# Fitting a nanobody to a Vibrio ANR family regulator

A helical protein surface that mixes charged, polar and oily side chains poses a chemical problem. A binder gains by covering nonpolar patches, but pays for any polar group it strips of water and leaves without a partner. Here the target is an ANR family transcriptional regulator from Vibrio, possibly just one domain of it, and the binder is a nanobody.

Target sequence: MINQESPRYQSRAESARKQEINGQFELAFVSWSAAAESALCGQNRHWAQARADHCRAKIATQRRAQEMQEVVHV

Starting nanobody: QVQLQESGGGLVQAGGSLRLSCAASGNEEADYNMGWYRQAPGKEREFVAAIIDDDIIKYADSVKGRFTISRDNAKNTVYLQMNSLKPEDTAVYYCASGHGDYWGQGTQVTVSS

Folding the sequences together gives this model.
Amino acid sequence: MINQESPRYQSRAESARKQEINGQFELAFVSWSAAAESALCGQNRHWAQARADHCRAKIATQRRAQEMQEVVHV
Amino acid sequence: QVQLQESGGGLVQAGGSLRLSCAASGNEEADYNMGWYRQAPGKEREFVAAIIDDDIIKYADSVKGRFTISRDNAKNTVYLQMNSLKPEDTAVYYCASGHGDYWGQGTQVTVSS
Repeated sequence: MINQESPRYQSRAESARKQEINGQFELAFVSWSAAAESALCGQNRHWAQARADHCRAKIATQRRAQEMQEVVHV
Repeated sequence: QVQLQESGGGLVQAGGSLRLSCAASGNEEADYNMGWYRQAPGKEREFVAAIIDDDIIKYADSVKGRFTISRDNAKNTVYLQMNSLKPEDTAVYYCASGHGDYWGQGTQVTVSS
């Protein structure tokens, strides 16, 4: 039975969390996605997928803000 | 603390190539999840490429087919091979580590037309 999580998930998820806190959302997205692929536990896979989706949303927000700045400076 | 040191930047003509290196030292919190970002003057930092362990690689659409990320685990170093450089690639390039709350110091890449 799956009572333990893979070390690769743990390493990838820890890195993703730190990257997210540091504002490195694209790198965090890749790391959360990789963590989800490595997860043995369904709860952890779902969590990592949810964090990846959060990072994708942050990336989109940053892109929109950047586009507004570029329009103003035209 | 872990330190990231970028090198390999410089001035190059359009169509040229450069290879950037990012060496990590003090790796008690070492992470195999590393990447590159860049920041042009007056713009926000932009994602370029990531490598997760030895088997997951992602690129920004703007650099696909021109840039290659790789790593040498024995040297704790990540590389960014940049080919077919364009003036819009001009930026300070930053290495990013997944275990640190830090960026490298940055290395300037300037592509002249």

Every structure and binding effect here is computed, not measured. Numbering runs sequentially along each chain rather than by an antibody scheme. Residues belong to the nanobody unless marked as the target's, and CDR1, CDR2 and CDR3 are its binding loops. Each candidate is built on and compared with the reference, the best design so far. The first reference is the starting nanobody, which has no reliable pose on the target.

## The three binding loops

What happens with serine in place of Asp53 and glycine in place of Ile56, two CDR2 residues with no assignable contacts?

Prediction: Binding is essentially unchanged. Removing a charge and a branched side chain leaves the pose uncertain, and neither mutation is kept.

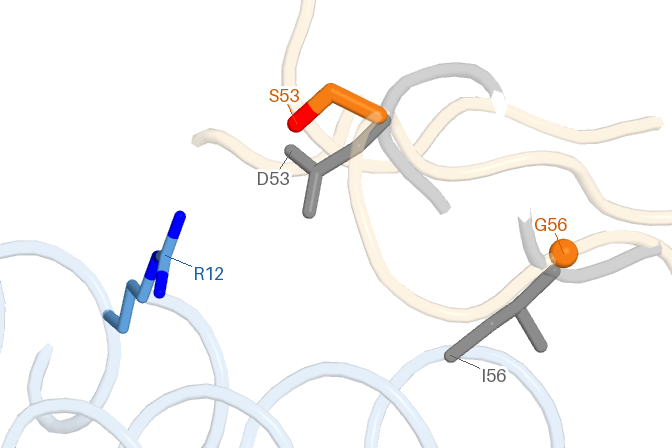
Serine at 53 and glycine at 56 with target Arg12, the old binder overlaid on the new pose; old side chains are gray, new ones orange and target residues blue. The close-ups each come from a single predicted structure, whose polar contacts are dashed; only those that persist from model to model count as bonds in the text.

What about alanine in place of Asn33 in CDR1, whose partners are likewise unknown?

Prediction: Computed binding stays about level. There is still no dependable pose to interpret, and the reference stands.

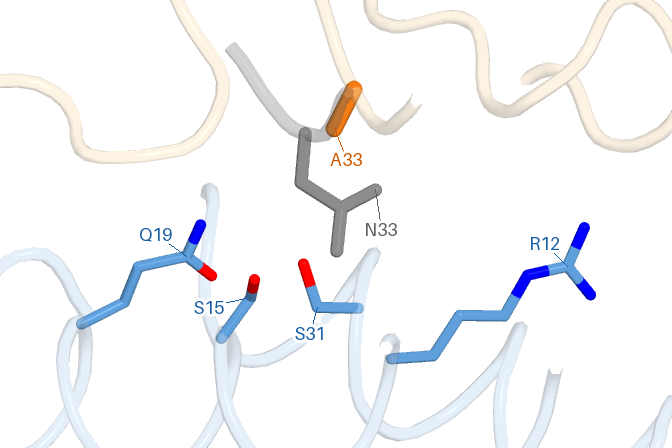
Alanine at 33 with target Arg12, Ser15, Gln19 and Ser31.

Does glycine in place of Ser97, an equally unplaced CDR3 residue, matter?

Prediction: Expected affinity hardly moves. The complex remains ill defined, so Ser97 stays.

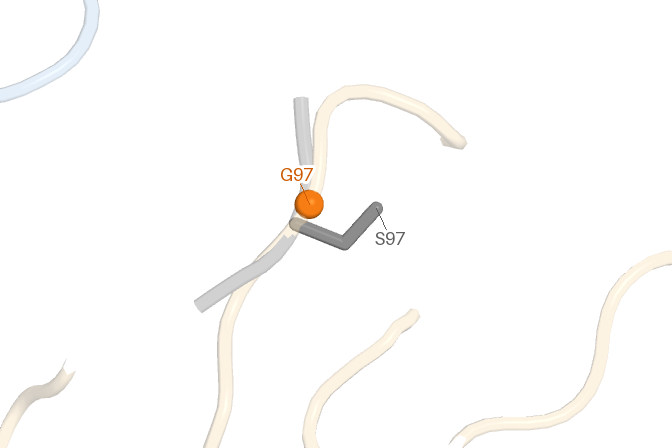
Glycine at 97, with no target residue near enough to draw.

How does tryptophan in place of Asp101, also in CDR3 and without known partners, fare?

Prediction: The mutation is predicted to boost binding. A defined pose appears, with Trp101 against target Lys18 and Ile21. The broad ring probably offers nonpolar contact that aspartate cannot. This candidate becomes the reference.

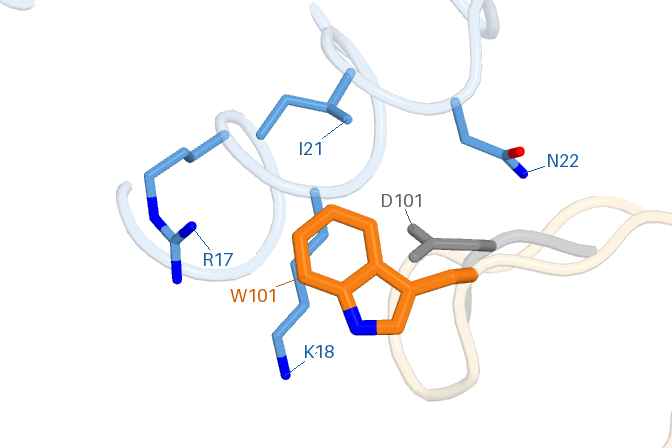
Tryptophan at 101 with target Arg17, Lys18, Ile21 and Asn22.

## CDR2 and the surface around target Val30

Ile52 lies against target Arg12, Val30 and Ser31, and Lys58 against target Val30. What follows from alanine in place of Ile52, leucine in place of Lys58 and aspartate in place of the new Trp101?

Prediction: The trio is expected to enhance affinity, and all three mutations carry forward. The pose shifts. Ala50, Ala52 and Ile56 gather on target Val30, Leu58 meets target Glu26 and Phe29, and Asp101 only grazes target Asn22. CDR1 loses hydrogen bonds to target Ser15 and Gln19. A better nonpolar fit plausibly outweighs the losses, though no single mutation can be credited.

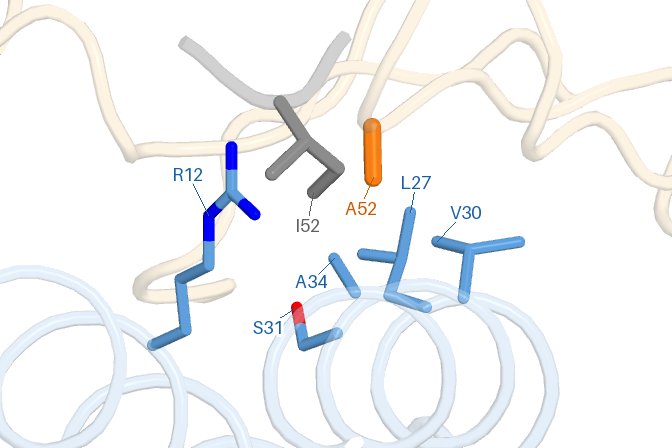
Alanine at 52 with target Arg12, Leu27, Val30, Ser31 and Ala34.

Asp55 sits near the like charge of target Glu37, while Leu58 covers target Glu26 and Phe29. What of isoleucine in place of Asp55 and tyrosine in place of Leu58?

Prediction: Computed binding goes down. Tyr58 keeps both partners and adds target Ile59, and Asp101 hydrogen-bonds to target Asn22. Ile55 merely brushes target Glu37, which Ile56 no longer contacts. These changes do not clearly explain the decline, and the pair is dropped.

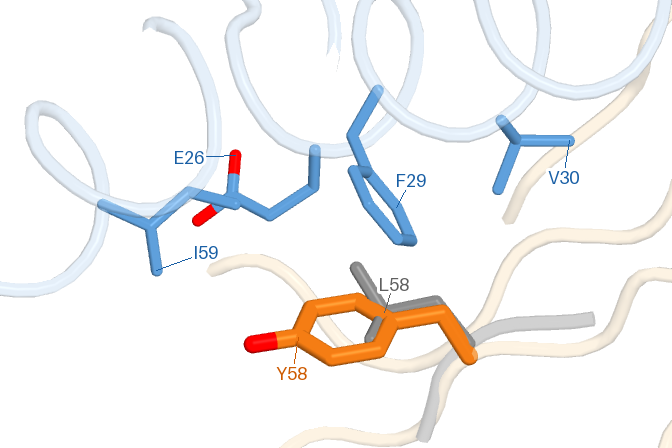
Tyrosine at 58 with target Glu26, Phe29, Val30 and Ile59.

Ile56 spans target Val30, Ser33, Ala34 and Glu37, and Asp101 skims target Asn22. How do lysine in place of Ile56 and glutamine in place of Asp101 compare?

Prediction: They are computed to be unfavorable. Lys56 forms a salt bridge with target Glu37 but gives up the packing, and Gln101 finds no lasting partner. Ala50 leaves target Val30, and Leu58 leaves target Phe29. An exposed ion pair may be poor payment for that nonpolar contact.

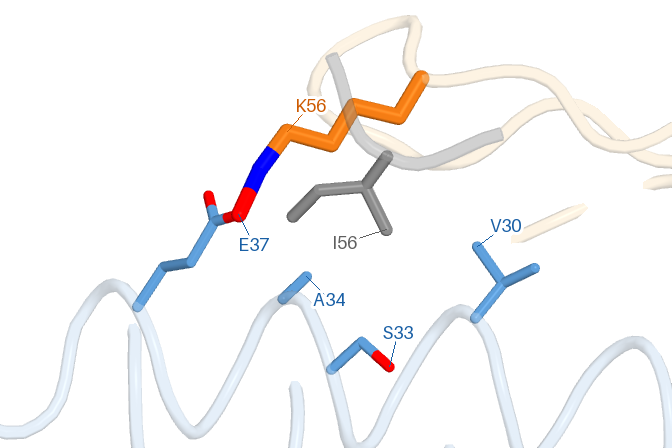
Lysine at 56 with target Val30, Ser33, Ala34 and Glu37.

## The target's arginines and their surroundings

Glu29 grazes target Ser11, Asp31 pairs with target Arg8, and Asp53 pairs with target Arg12 while lying near target Glu37. What results from valine in place of Glu29 and asparagine in place of both Asp31 and Asp53?

Prediction: The set is predicted to diminish binding sharply. No reliable pose survives. Asparagine resembles aspartate in shape but lacks its charge, so the loss of attraction to the arginines is a likely cause.

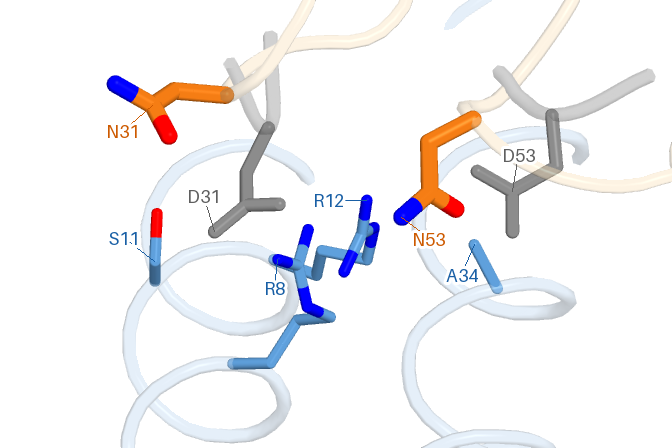
Asparagines at 31 and 53 with target Arg8, Ser11, Arg12 and Ala34.

Ile56 rests on the patch from target Val30 to Glu37, and the Gly98 backbone hydrogen-bonds to target Gln19. What about valine in place of Ile56 and arginine in place of Gly98?

Prediction: Binding is about the same, so the reference stands. Val56 still covers target Val30, Ser33 and Ala34, apparently enough of the patch. Arg98 keeps the backbone bond and adds a hydrogen bond to target Ser11, without net benefit.

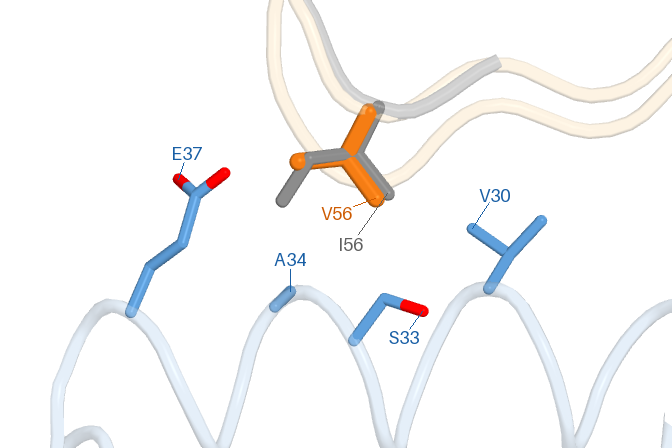
Valine at 56 with target Val30, Ser33, Ala34 and Glu37.

## The face around target Leu27

Asn33 touches target Val30 and hydrogen-bonds to target Gln19, Ser31 and the backbone of target Leu27. What does histidine in place of Asn33 do?

Prediction: Expected affinity is little changed, and the mutation is not kept. His33 bonds to target Ser31 and leans on target Arg12. Asparagine's particular network therefore seems replaceable.

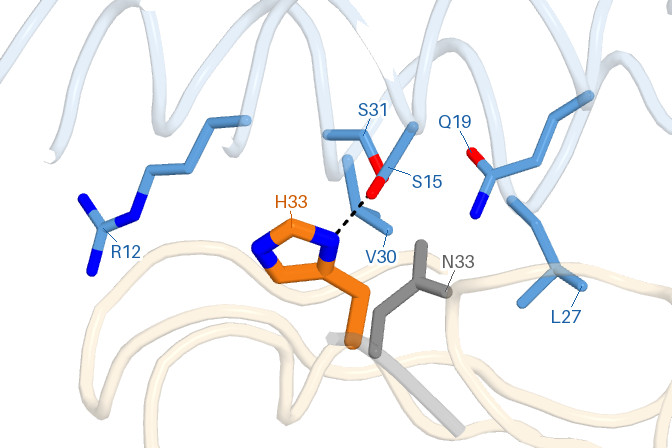
Histidine at 33 with target Arg12, Ser15, Gln19, Leu27, Val30 and Ser31.

Met34 lightly touches target Leu27, and Ala50 sits on target Val30. What comes of tyrosine in place of Met34 and isoleucine in place of Ala50?

Prediction: Computed binding drops steeply, and the pose becomes uncertain. Isoleucine may crowd target Val30, or tyrosine may disturb the nanobody's core, where position 34 usually points.

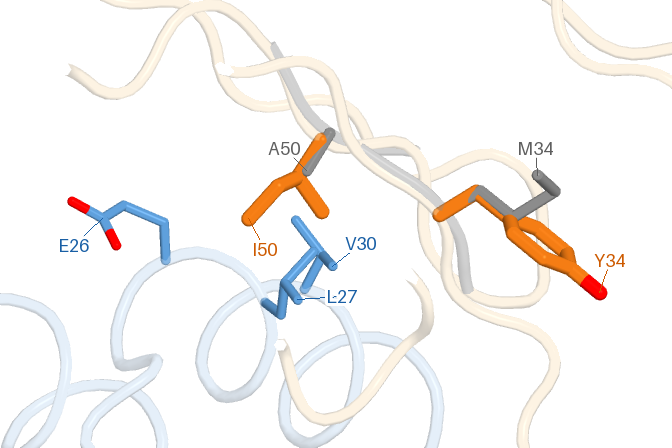
Isoleucine at 50 and tyrosine at 34, overlaid on the reference pose, with target Glu26, Leu27 and Val30.

Near Asn33 and its hydrogen bonds, Gly35 just reaches target Leu27. How do aspartate in place of Asn33 and methionine in place of Gly35 fare?

Prediction: They are expected to reduce affinity greatly. The model no longer settles on a pose. Burying a charge at 33 or forcing a long side chain in at 35 could each be responsible.

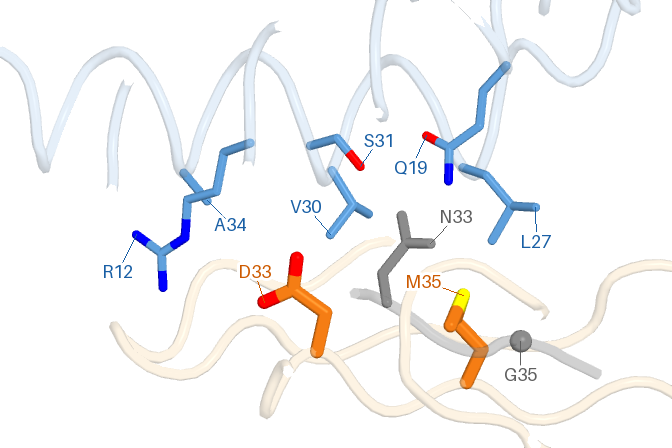
Aspartate at 33 and methionine at 35 with target Arg12, Gln19, Leu27, Val30 and Ser31.

## Contacts across the loops

Asp31 and Asp53 pair with target Arg8 and Arg12, and Ile56 covers the patch beside target Val30. What of serine in place of Asp31, tyrosine in place of Asp53 and histidine in place of Ile56?

Prediction: Binding is much reduced, with no trustworthy pose. Both salt bridges and a nonpolar side chain go at once, which probably removes too much support.

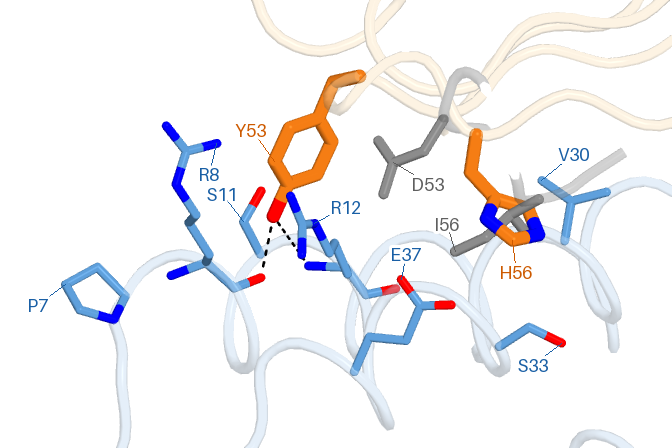
Histidine at 56 and tyrosine at 53 with target Arg8, Arg12, Val30, Ser33 and Glu37.

Asp31 contacts target Arg8 and Ser11, Gly98 bonds to target Gln19, and Gly100 skims target Asn22 and Gln24. What happens with isoleucine in place of Asp31 and serine in place of both Gly98 and Gly100?

Prediction: Computed binding holds roughly steady, leaving the reference as it is. Ile31 has no stable contact and Ser100 very little, but Ser98 and Asn33 hydrogen-bond to target Ser15. The Asp31 salt bridge appears dispensable here, pointing to Asp53 as the more important acid.

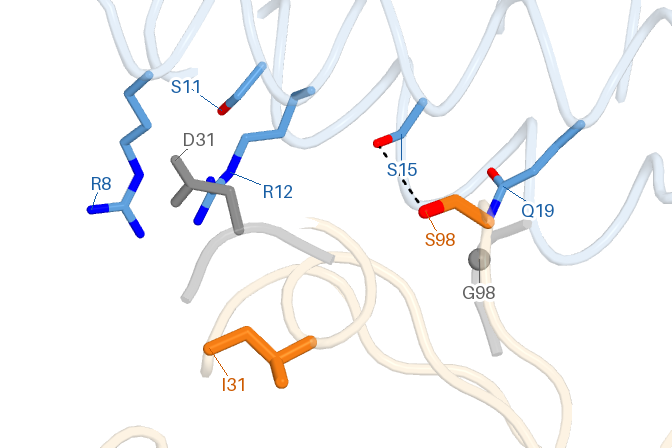
Serine at 98 and isoleucine at 31 with target Arg8, Ser11, Arg12, Ser15 and Gln19.

Gly35 and Gly100 touch the target only lightly, while Ile56 packs beside target Val30. What about glutamine in place of Gly35, leucine in place of Ile56 and tyrosine in place of Gly100?

Prediction: The combination is computed to be strongly unfavorable, and it has no dependable pose. This is the second large side chain at 35 to accompany a collapse, suggesting limited room, though either other mutation could contribute.

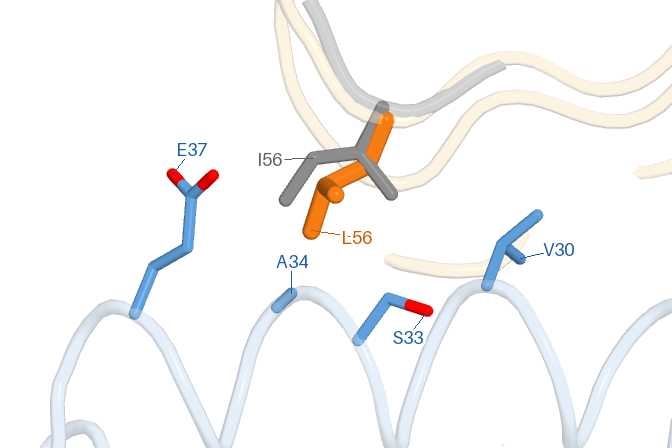
Leucine at 56, overlaid on the reference pose, with target Val30, Ser33, Ala34 and Glu37.

Gly35 borders target Leu27, Asp55 lies near target Glu37, and Gly98 bonds to target Gln19. What follows from serine in place of Gly35 and asparagine in place of both Asp55 and Gly98?

Prediction: Binding is effectively unchanged, and nothing carries forward. Ser35 still grazes target Leu27, consistent with a small residue fitting. Asn55 has no steady partner, and Asn98 only slight contacts. In a shifted pose, Asp61 pairs with target Arg63 while Ala50 and Ala52 leave target Val30, perhaps an even trade.

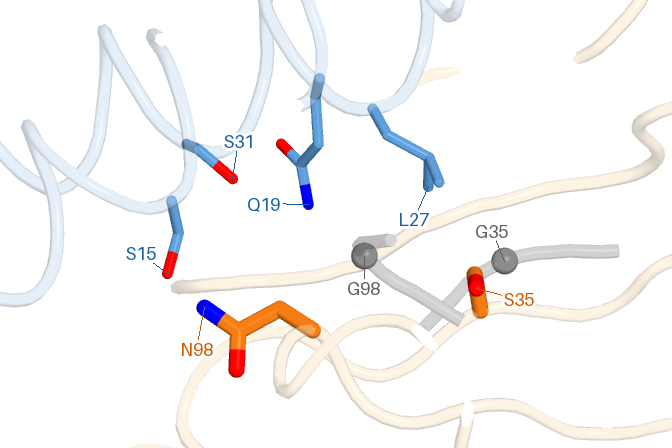
Asparagine at 98 and serine at 35 with target Ser15, Gln19, Leu27 and Ser31.

Asn33 bonds to target Gln19, Leu27 and Ser31, whereas Tyr102 has no steady contact. How do alanine in place of Asn33 and threonine in place of Tyr102 compare?

Prediction: The pair is predicted to boost binding greatly and becomes the reference. Ala33 lightly touches target Leu27, Val30 and Ser31, and Thr102 makes no lasting contact. Tyr32 settles on target Ser15, the Asp31 backbone bonds to target Arg12, and the Gly98 backbone switches from target Gln19 to Ser15. Alanine may let CDR1 seat better, although threonine could help indirectly. The same alanine made no difference in the starting design, so context seems to matter.

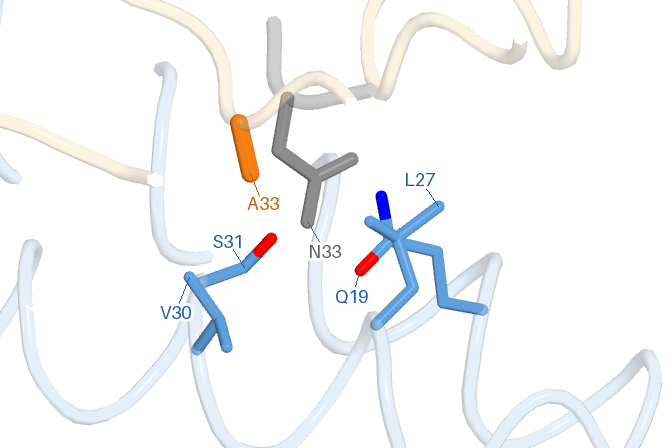
Alanine at 33 with target Gln19, Leu27, Val30 and Ser31.

Tyr32 now rests on target Ser11 and Ser15, Asp53 pairs with target Arg12, and Leu58 lies on target Glu26. What results from methionine in place of Tyr32, tyrosine in place of Asp53 and glycine in place of Leu58?

Prediction: Computed binding goes far down. The pose shifts, Met32 and Gly58 lose touch with the target, and Tyr53 only brushes target Arg12. Losing both packing and the salt bridge is the probable cause.

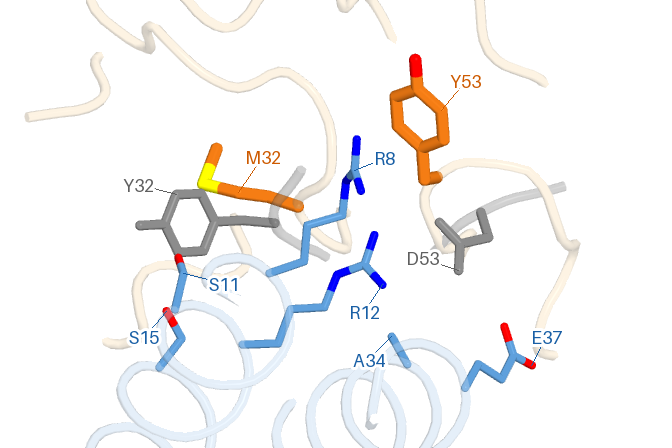
Tyrosine at 53 and methionine at 32 with target Arg8, Ser11, Arg12, Ser15 and Glu37.

Ile57 has no steady partner, and Asp101 just reaches target Asn22. What about threonine in place of Ile57 and glutamate in place of Asp101?

Prediction: They are expected to enhance affinity, and both are kept. Glu101 packs against target Asn22, plausibly through its extra length, and Thr57 grazes target Val30. Asp53 gains a salt bridge to target Arg8, Asp54 gains one to target Arg12, and Tyr37 hydrogen-bonds to target Glu26. Asp31 loses its backbone bond to target Arg12. The two mutations' shares cannot be separated.

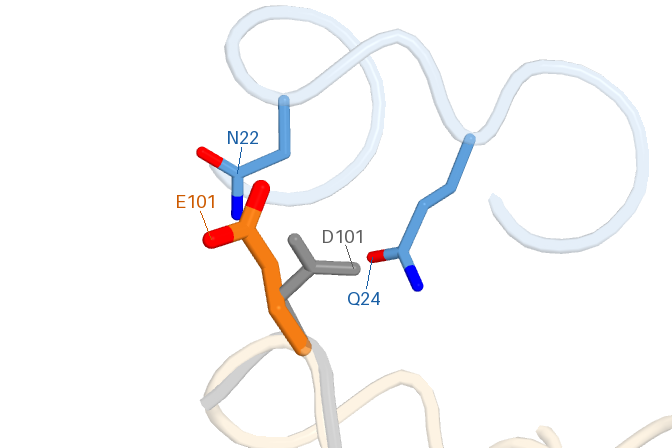
Glutamate at 101 with target Asn22 and Gln24, the old binder overlaid on the new pose.

## The whole interface

That candidate is the best overall, with a confidently modelled interface and predicted binding far above the start. It carries Ala33, Ala52, Thr57, Leu58, Glu101 and Thr102.

Final nanobody: QVQLQESGGGLVQAGGSLRLSCAASGNEEADYAMGWYRQAPGKEREFVAAIADDDITLYADSVKGRFTISRDNAKNTVYLQMNSLKPEDTAVYYCASGHGETWGQGTQVTVSS

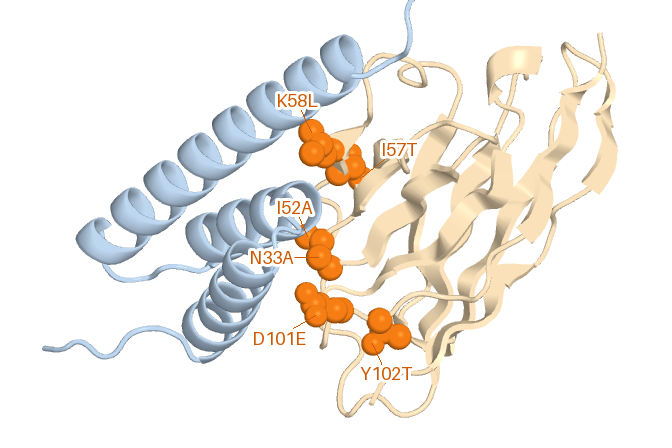
The final complex, with the target pale blue, the binder pale orange and side chains that differ from the start as orange spheres.

The predictions favor a compact nonpolar center. Ala33 meets target Leu27, Ala50 and Ala52 meet target Val30, and isoleucine or valine at 56 covers the adjoining patch. Leu58 rests on target Glu26 and Phe29, with framework residues Tyr37 and Phe47 also against target Glu26.

They also favor acids facing target Arg8 and Arg12, chiefly Asp53, supported by Asp31 and Asp54. Tyr32 on target Ser15, the Gly98 backbone at target Gln19 and Glu101 on target Asn22 extend the contact, and position 98 tolerates several side chains.

The predictions disfavor bulk at 35 or 50, removing the charge at 53 once the pose is established, and trading the packing at 56 for a salt bridge. Each of these cautions rests on candidates with several mutations, so none is isolated.